The target was Immunity protein 8 of a polymorphic toxin system, from Curtobacterium.

Target sequence: MKAQVRFISTNDGEDFEGVVLEDPDDVDIWITVMAGPVDVPGQESFQLRVRSPLSLTRELNQWGPLHERHMIVVAKWDPQQIRSFINRLFTQAEGRDWNEVGEKLSRLGYWEFEDYKP

Starting nanobody, numbered sequentially along the chain: QVQLQESGGGLVQPGGSLRLSCAASGFPIIDALNYWVRQAPEKGLEWVSTITPDDGTTYYKESVKGRFTVSRDNAKNTLYLQMNSLKPEDAAQYYCATVIVDEDGSFSVYRGQGTQVTVSS

Backbone model:
């Protein structure tokens, strides 16, 4: 069983691709990925934080070493590239049933540039 | 514990070259996302370059493409920044930083103390 991404939104519920950032090198936003099983109805929400190195470093400079969960690290704000990465990440999570797939997806915290690693 | 130590900064003339090193300990550098940022008094904090875990894909700020090269030596556990054709606007304190992902999907992020690059004209 595989996952399918159905919608990606900001906290407002709007498509995340509508976000306009003042500095595309400085990314720090929360998104909600709505995903469900391929070929059957149903979906769940998965919350991820999208951050860039510049955003991380600013927090490091202020607070020291960081510990974060459910994060995707991206090089810059490129919504089409970010959507493509999220689609690959979610479709690579395979399992026997939706509970197993959902558990894999709930552990997500990866670089935009890599395949999913459990 | 995780430590990052930069070196290789110094004074260089415009058009010159420097190679910065960032020696990492406490984790395998191939398993982490590593990046360079720089800080200048009038420009603030700027992202420079990133190298990804495993396959080592590289990314550059547009203003340094073609002049700077990020790389790593996994056997020495060291990140590098080769800087060629240096300009006065490249003068800054340069920091290396790392993002480490653990088995449970959590991230730990660290920065070094930095090394100074001065470009005199």

All structures and outcomes here were predicted by computation, and none was measured in an assay.

The first mutant was V109Y, in the binder's CDR3. V109 lay against target L56, L60 and L66 and shared a backbone hydrogen bond with L66. Built from the starting design, the mutant was predicted to be the weaker binder. Tyrosine still touched the leucines but lost the hydrogen bond, suggesting that its bulk pushed the backbones apart.

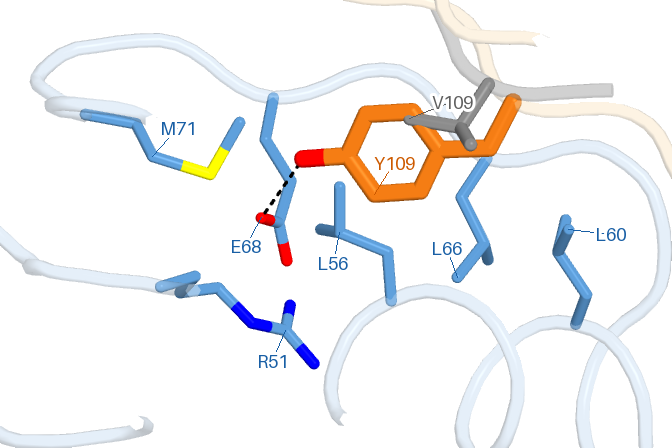
V109Y near target L56, L60 and L66, with the old side chain gray, the new one orange and target residues blue. In every panel, a dashed line is a polar contact in that particular model; the text counts only contacts that most of the models share.

V99W/S106K changed two CDR3 residues: V99, which grazed target L56 and V73, and S106, which rested on target H67 and R69. Compared with the starting design, it produced far looser predicted binding. No reliable complex emerged. Crowding by tryptophan or repulsion between lysine and target R69 could have been responsible.

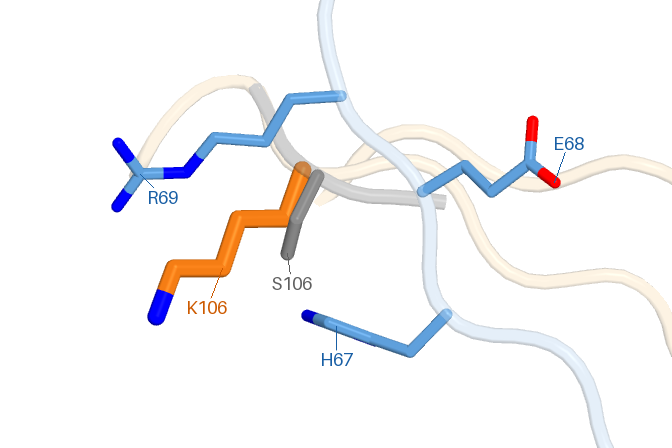
S106K beside target H67, E68 and R69.

I100F/D102L also altered CDR3, where I100 had no lasting target contact and D102 only brushed target H67. The mutant was modelled as about as effective a binder as the start and was not kept. Neither new side chain engaged the target further, so the added hydrophobic surface apparently went unused.

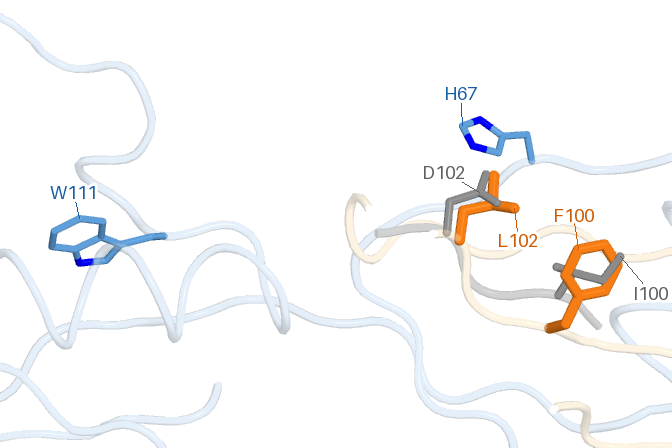
I100F/D102L with target H67 and W111.

S108Y/Y110N replaced the CDR3 residues S108, which skimmed target L66 and H67, and Y110, which leaned on target P65. In the prediction it came out ahead of the start, becoming the best design so far. Y108 settled against target H67, N110 still met P65, and binder D104 and S106 gained hydrogen bonds to target R69. The ring's contact with histidine plausibly helped, although neither replacement was tried alone.

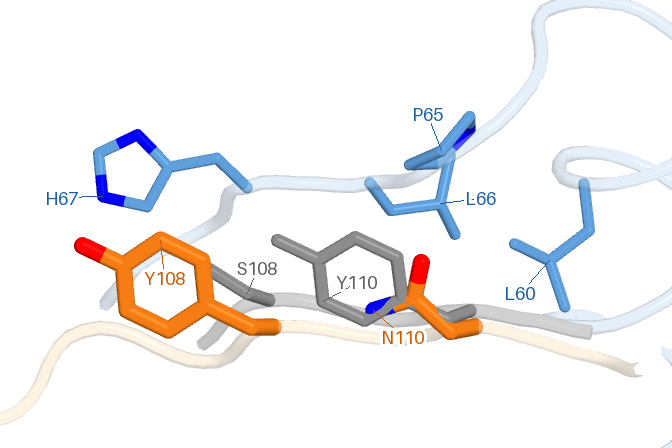
S108Y/Y110N near target P65, L66 and H67.

Y35M replaced a CDR1 tyrosine that touched target P53 and hydrogen-bonded to T57 in the same helix. Computed binding was far weaker than for the best design so far. Methionine kept the proline contact but lost the hydrogen bond, and salt bridges to target D25 and R69 also disappeared. The tyrosine's ring and hydroxyl probably helped position the binder.

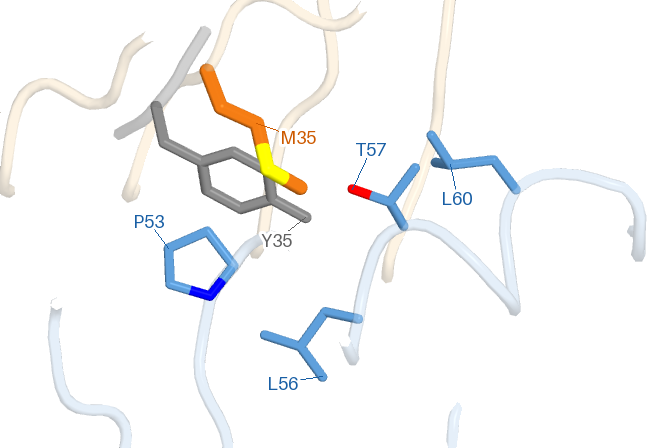
Y35M beside target P53, L56, T57 and L60.

G105Y added a side chain where the CDR3 glycine had only faint contact with target E68, R69 and R107. The result was a gain in predicted affinity over the best design so far, and the replacement was carried forward. Y105 lay against target R107 and L108. Covering that helical surface likely outweighed the loss of the salt bridge from binder D104 to target R69.

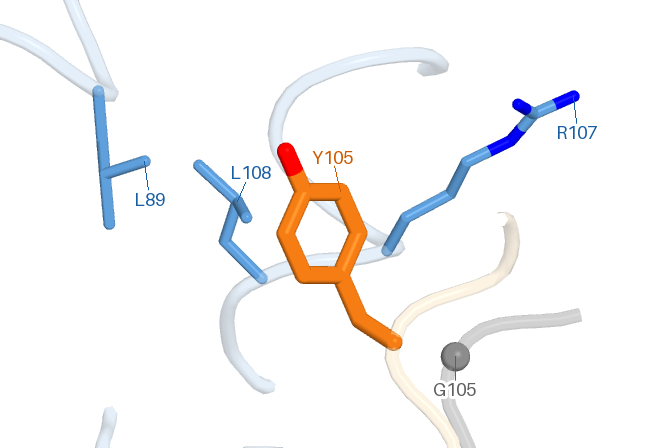
G105Y near target L89, R107 and L108.

Y35R/V99L changed the binder's partner for target P53 and T57, along with V99, which now contacted target V73. Built from the best design so far, it was by far the weaker binder in the model. The binder could not be placed with confidence, so no contacts explained the result, though losing Y35 had been costly before.

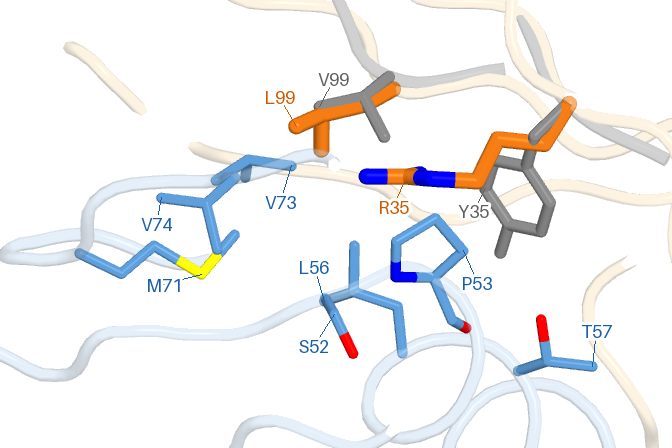
Y35R/V99L laid onto the earlier design's pose, near target P53, T57 and V73.

T50N/Y108D replaced T50 in CDR2, which grazed target P53, and Y108 in CDR3, which rested on target H67. Compared with the best design so far, it produced much looser modelled binding. D108 hydrogen-bonded to target H67, N50 found no stable partner, and binder V99 lost contact with target V73. A polar bond may have been a poor substitute for the ring, but T50N could also have contributed.

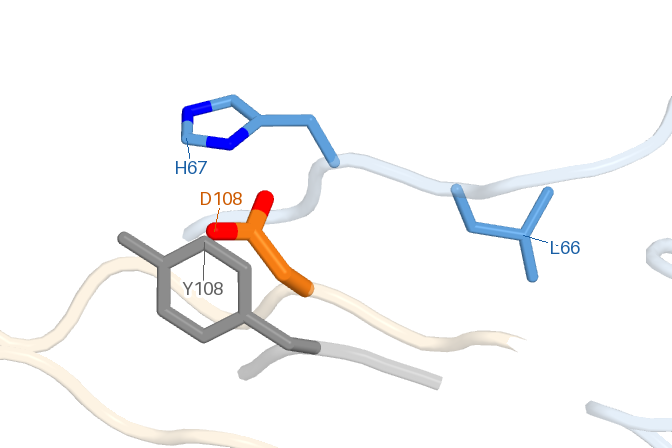
Y108D beside target L66 and H67.

Y59W/S106D changed Y59 in CDR2, which touched target A75, and S106 in CDR3, which hydrogen-bonded to target H67. As a variant of the best design so far, it was predicted to bind about equally well and was set aside. W59 additionally reached target K76 and Q81, while D106 kept the hydrogen bond and formed a salt bridge with target R69. The extra contacts brought no evident benefit.

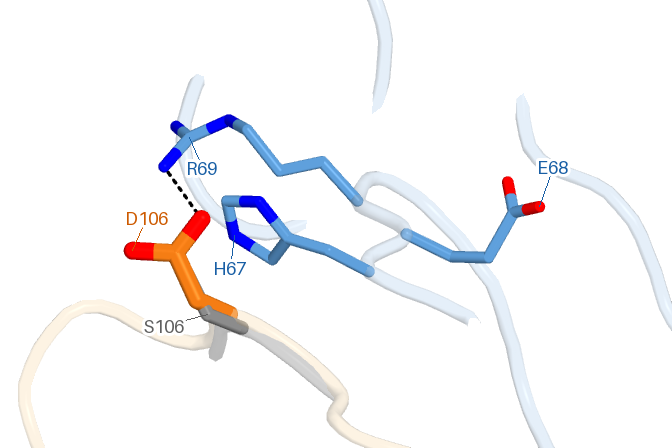
S106D with target H67, E68 and R69.

S106Y/V109D replaced the binder serine bonded to target H67 and the valine seated among target L56, L60 and L66. It was predicted to come out far behind the best design so far, and no dependable arrangement emerged. Burying a charge among leucines was a likely cause, although the effect of S106Y was not separated.

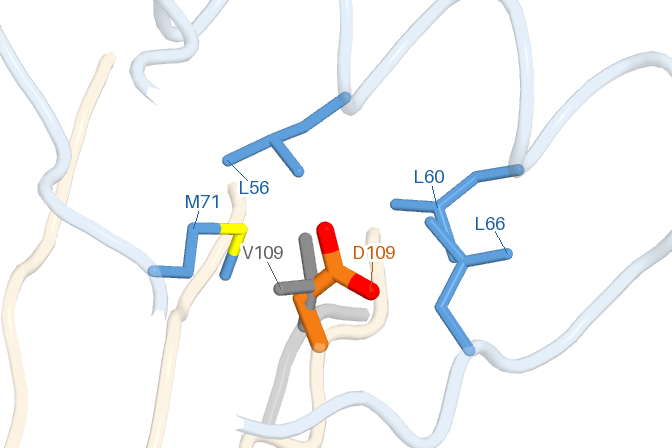
V109D near target L56, L60, L66 and M71.

Y35H/N110G changed binder Y35, which met target P53 and T57, and binder N110, which lay on target P65. Computed binding was far weaker than for the best design so far. The complex was too uncertain to assign contacts. Histidine may have been too short to stand in for tyrosine, and glycine may have loosened CDR3.

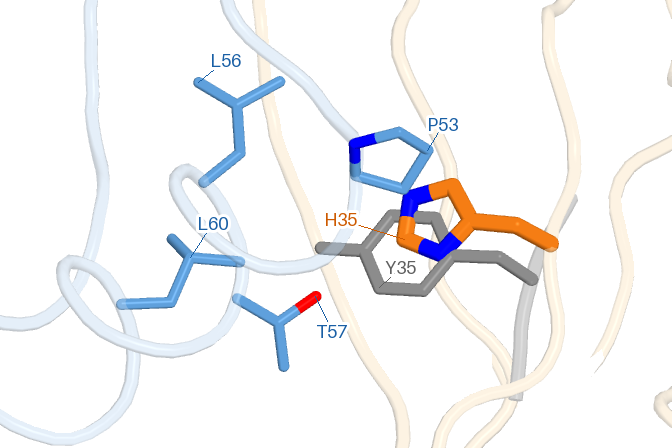
Y35H beside target P53, L56, T57 and L60.

V109Q changed only the binder valine facing target L56, L60 and L66. The result was a large loss of predicted affinity relative to the best design so far. Glutamine retained the leucine contacts and the backbone bond to target L66, so lost contacts did not explain it. Together with the tyrosine and aspartate mutants, it suggested that this site needed a side chain both compact and nonpolar.

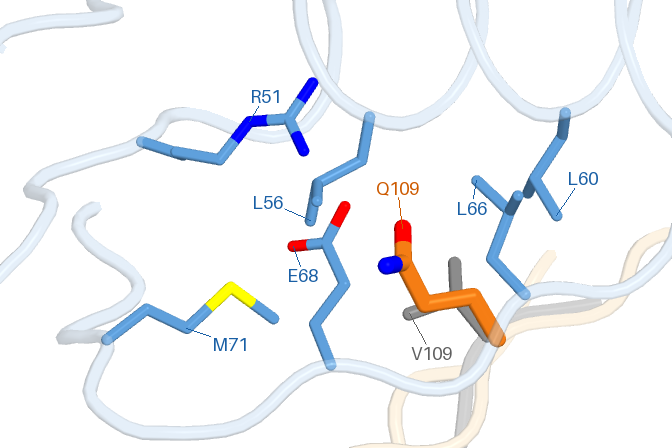
V109Q near target L56, L60 and L66.

S106D, on its own, replaced the binder serine that hydrogen-bonded to target H67. Built from the best design so far, it was predicted to be neither clearly stronger nor weaker and was not kept. Aspartate preserved that bond, lay against target H67 and R69, and formed a salt bridge with R69. The cost of stripping water from the charges may have cancelled their attraction.

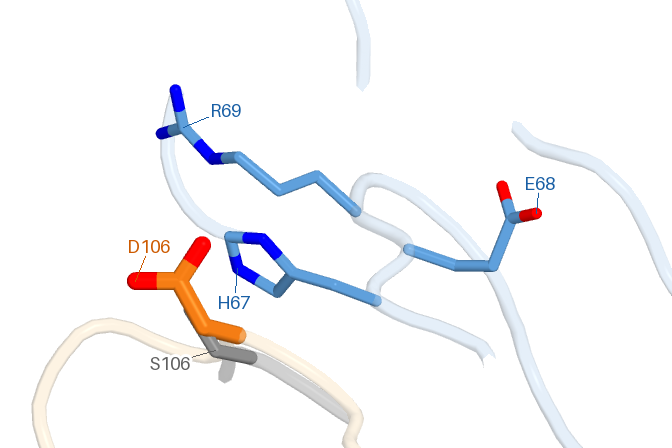
S106D beside target H67, E68 and R69.

S106H put a ring in place of the same serine next to target H67. Compared with the best design so far, it produced roughly equivalent modelled binding and was set aside. Histidine kept the hydrogen bond and rested on target H67 and R69. The position seemed to tolerate several polar side chains able to make that bond.

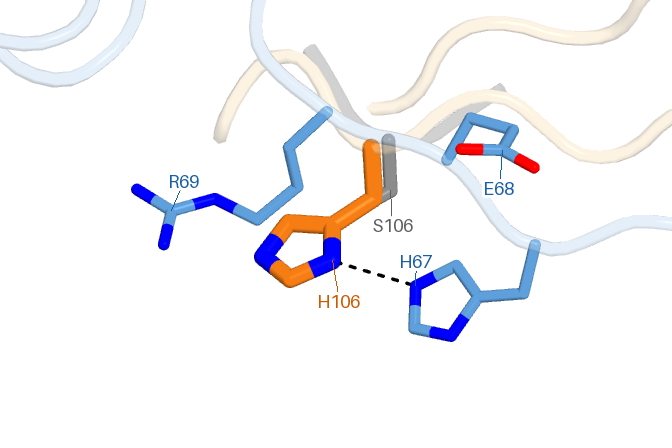
S106H with target H67, E68 and R69.

S106D/F107V changed that serine again, along with binder F107, which touched target E68, M71 and V73 and shared a backbone hydrogen bond with E68. As a variant of the best design so far, it was the stronger predicted binder, and both replacements were carried forward. D106 bonded to target H67 and R69, while V107 kept the backbone bond and the contact with M71. Since S106D alone had made little difference, the gain pointed to F107V, by itself or in concert with the aspartate. Valine touched less of the target, so the contacts gave no direct explanation, but a smaller, beta-branched residue may have suited the paired backbones.

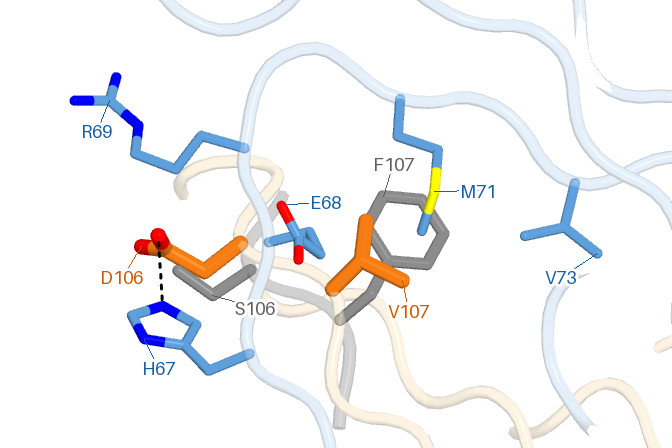
S106D/F107V near target H67, E68, R69, M71 and V73.

V107R replaced the new binder valine, which sat on target M71 and paired with the backbone of E68. In the prediction it came out far behind the best design so far. Arginine kept both contacts and added a hydrogen bond to the backbone of target M71. Elsewhere, binder T50 parted from target A75, Y59 lost its hydrogen bond to target Q81, and D104 lost its salt bridge to target R107. A long, charged side chain at this largely nonpolar spot probably disturbed the wider fit.

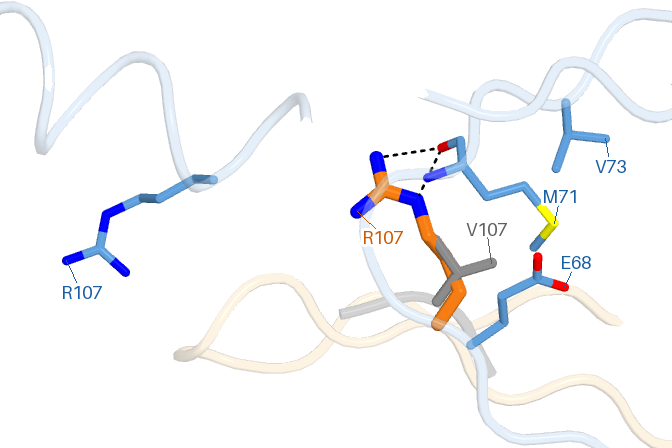
Binder V107R beside target E68, M71, V73 and R107.

Y59F/Y105D changed binder Y59, which now touched target A75 and K76 and hydrogen-bonded to Q81, and binder Y105, which covered target R107 and L108. Computed binding was far weaker than for the best design so far. F59 retained only target A75, and D105 scarcely reached the helix. The bonds from binder D104 to target R107 and from binder D106 to target H67 also went. Losing the hydroxyl at 59, the ring at 105, or both could have been responsible.

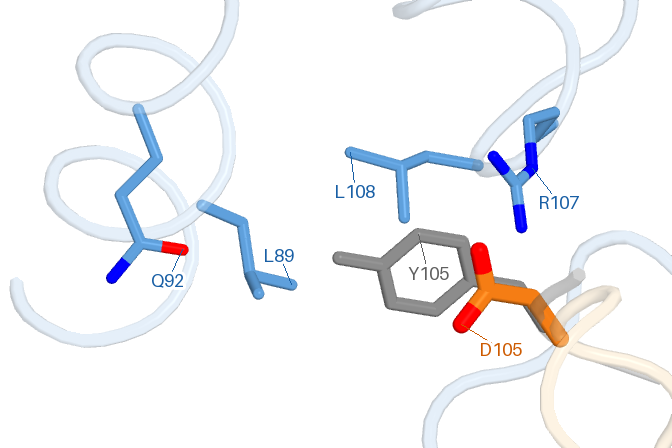
Y105D near target L89, Q92, R107 and L108.

The best design overall was G105Y/S106D/F107V/S108Y/Y110N, predicted to bind far more strongly than the start, with a confidently modelled interface.

Final sequence: QVQLQESGGGLVQPGGSLRLSCAASGFPIIDALNYWVRQAPEKGLEWVSTITPDDGTTYYKESVKGRFTVSRDNAKNTLYLQMNSLKPEDAAQYYCATVIVDEDYDVYVNRGQGTQVTVSS

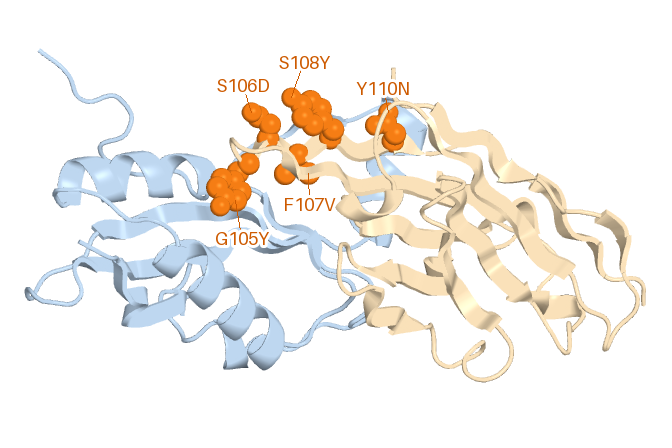
The final complex, with the target pale blue, the binder pale orange and the side chains that differ from the start as orange spheres.

The predictions favored a binder whose CDR3 paired its backbone with target L66 and E68 through compact, nonpolar residues: valine at 109 among target L56, L60 and L66, and valine at 107 against target M71. They also favored tyrosine at binder 35, meeting target P53 and T57, and at binder 105, covering target R107 and L108. Tyrosines at binder 108 and 59, facing target H67 and Q81 respectively, appeared useful too, though neither was changed alone. Binder 106 accepted serine, aspartate or histidine, each hydrogen-bonded to target H67.

The predictions argued against replacing binder Y35, against bulky or polar residues at 109, and against arginine at 107. Aspartate at 105 or 108 was suspect as well, on the evidence of double mutants only. Extra hydrophobic surface at binder 100 and 102, or an added salt bridge from 106 alone, brought no predicted gain.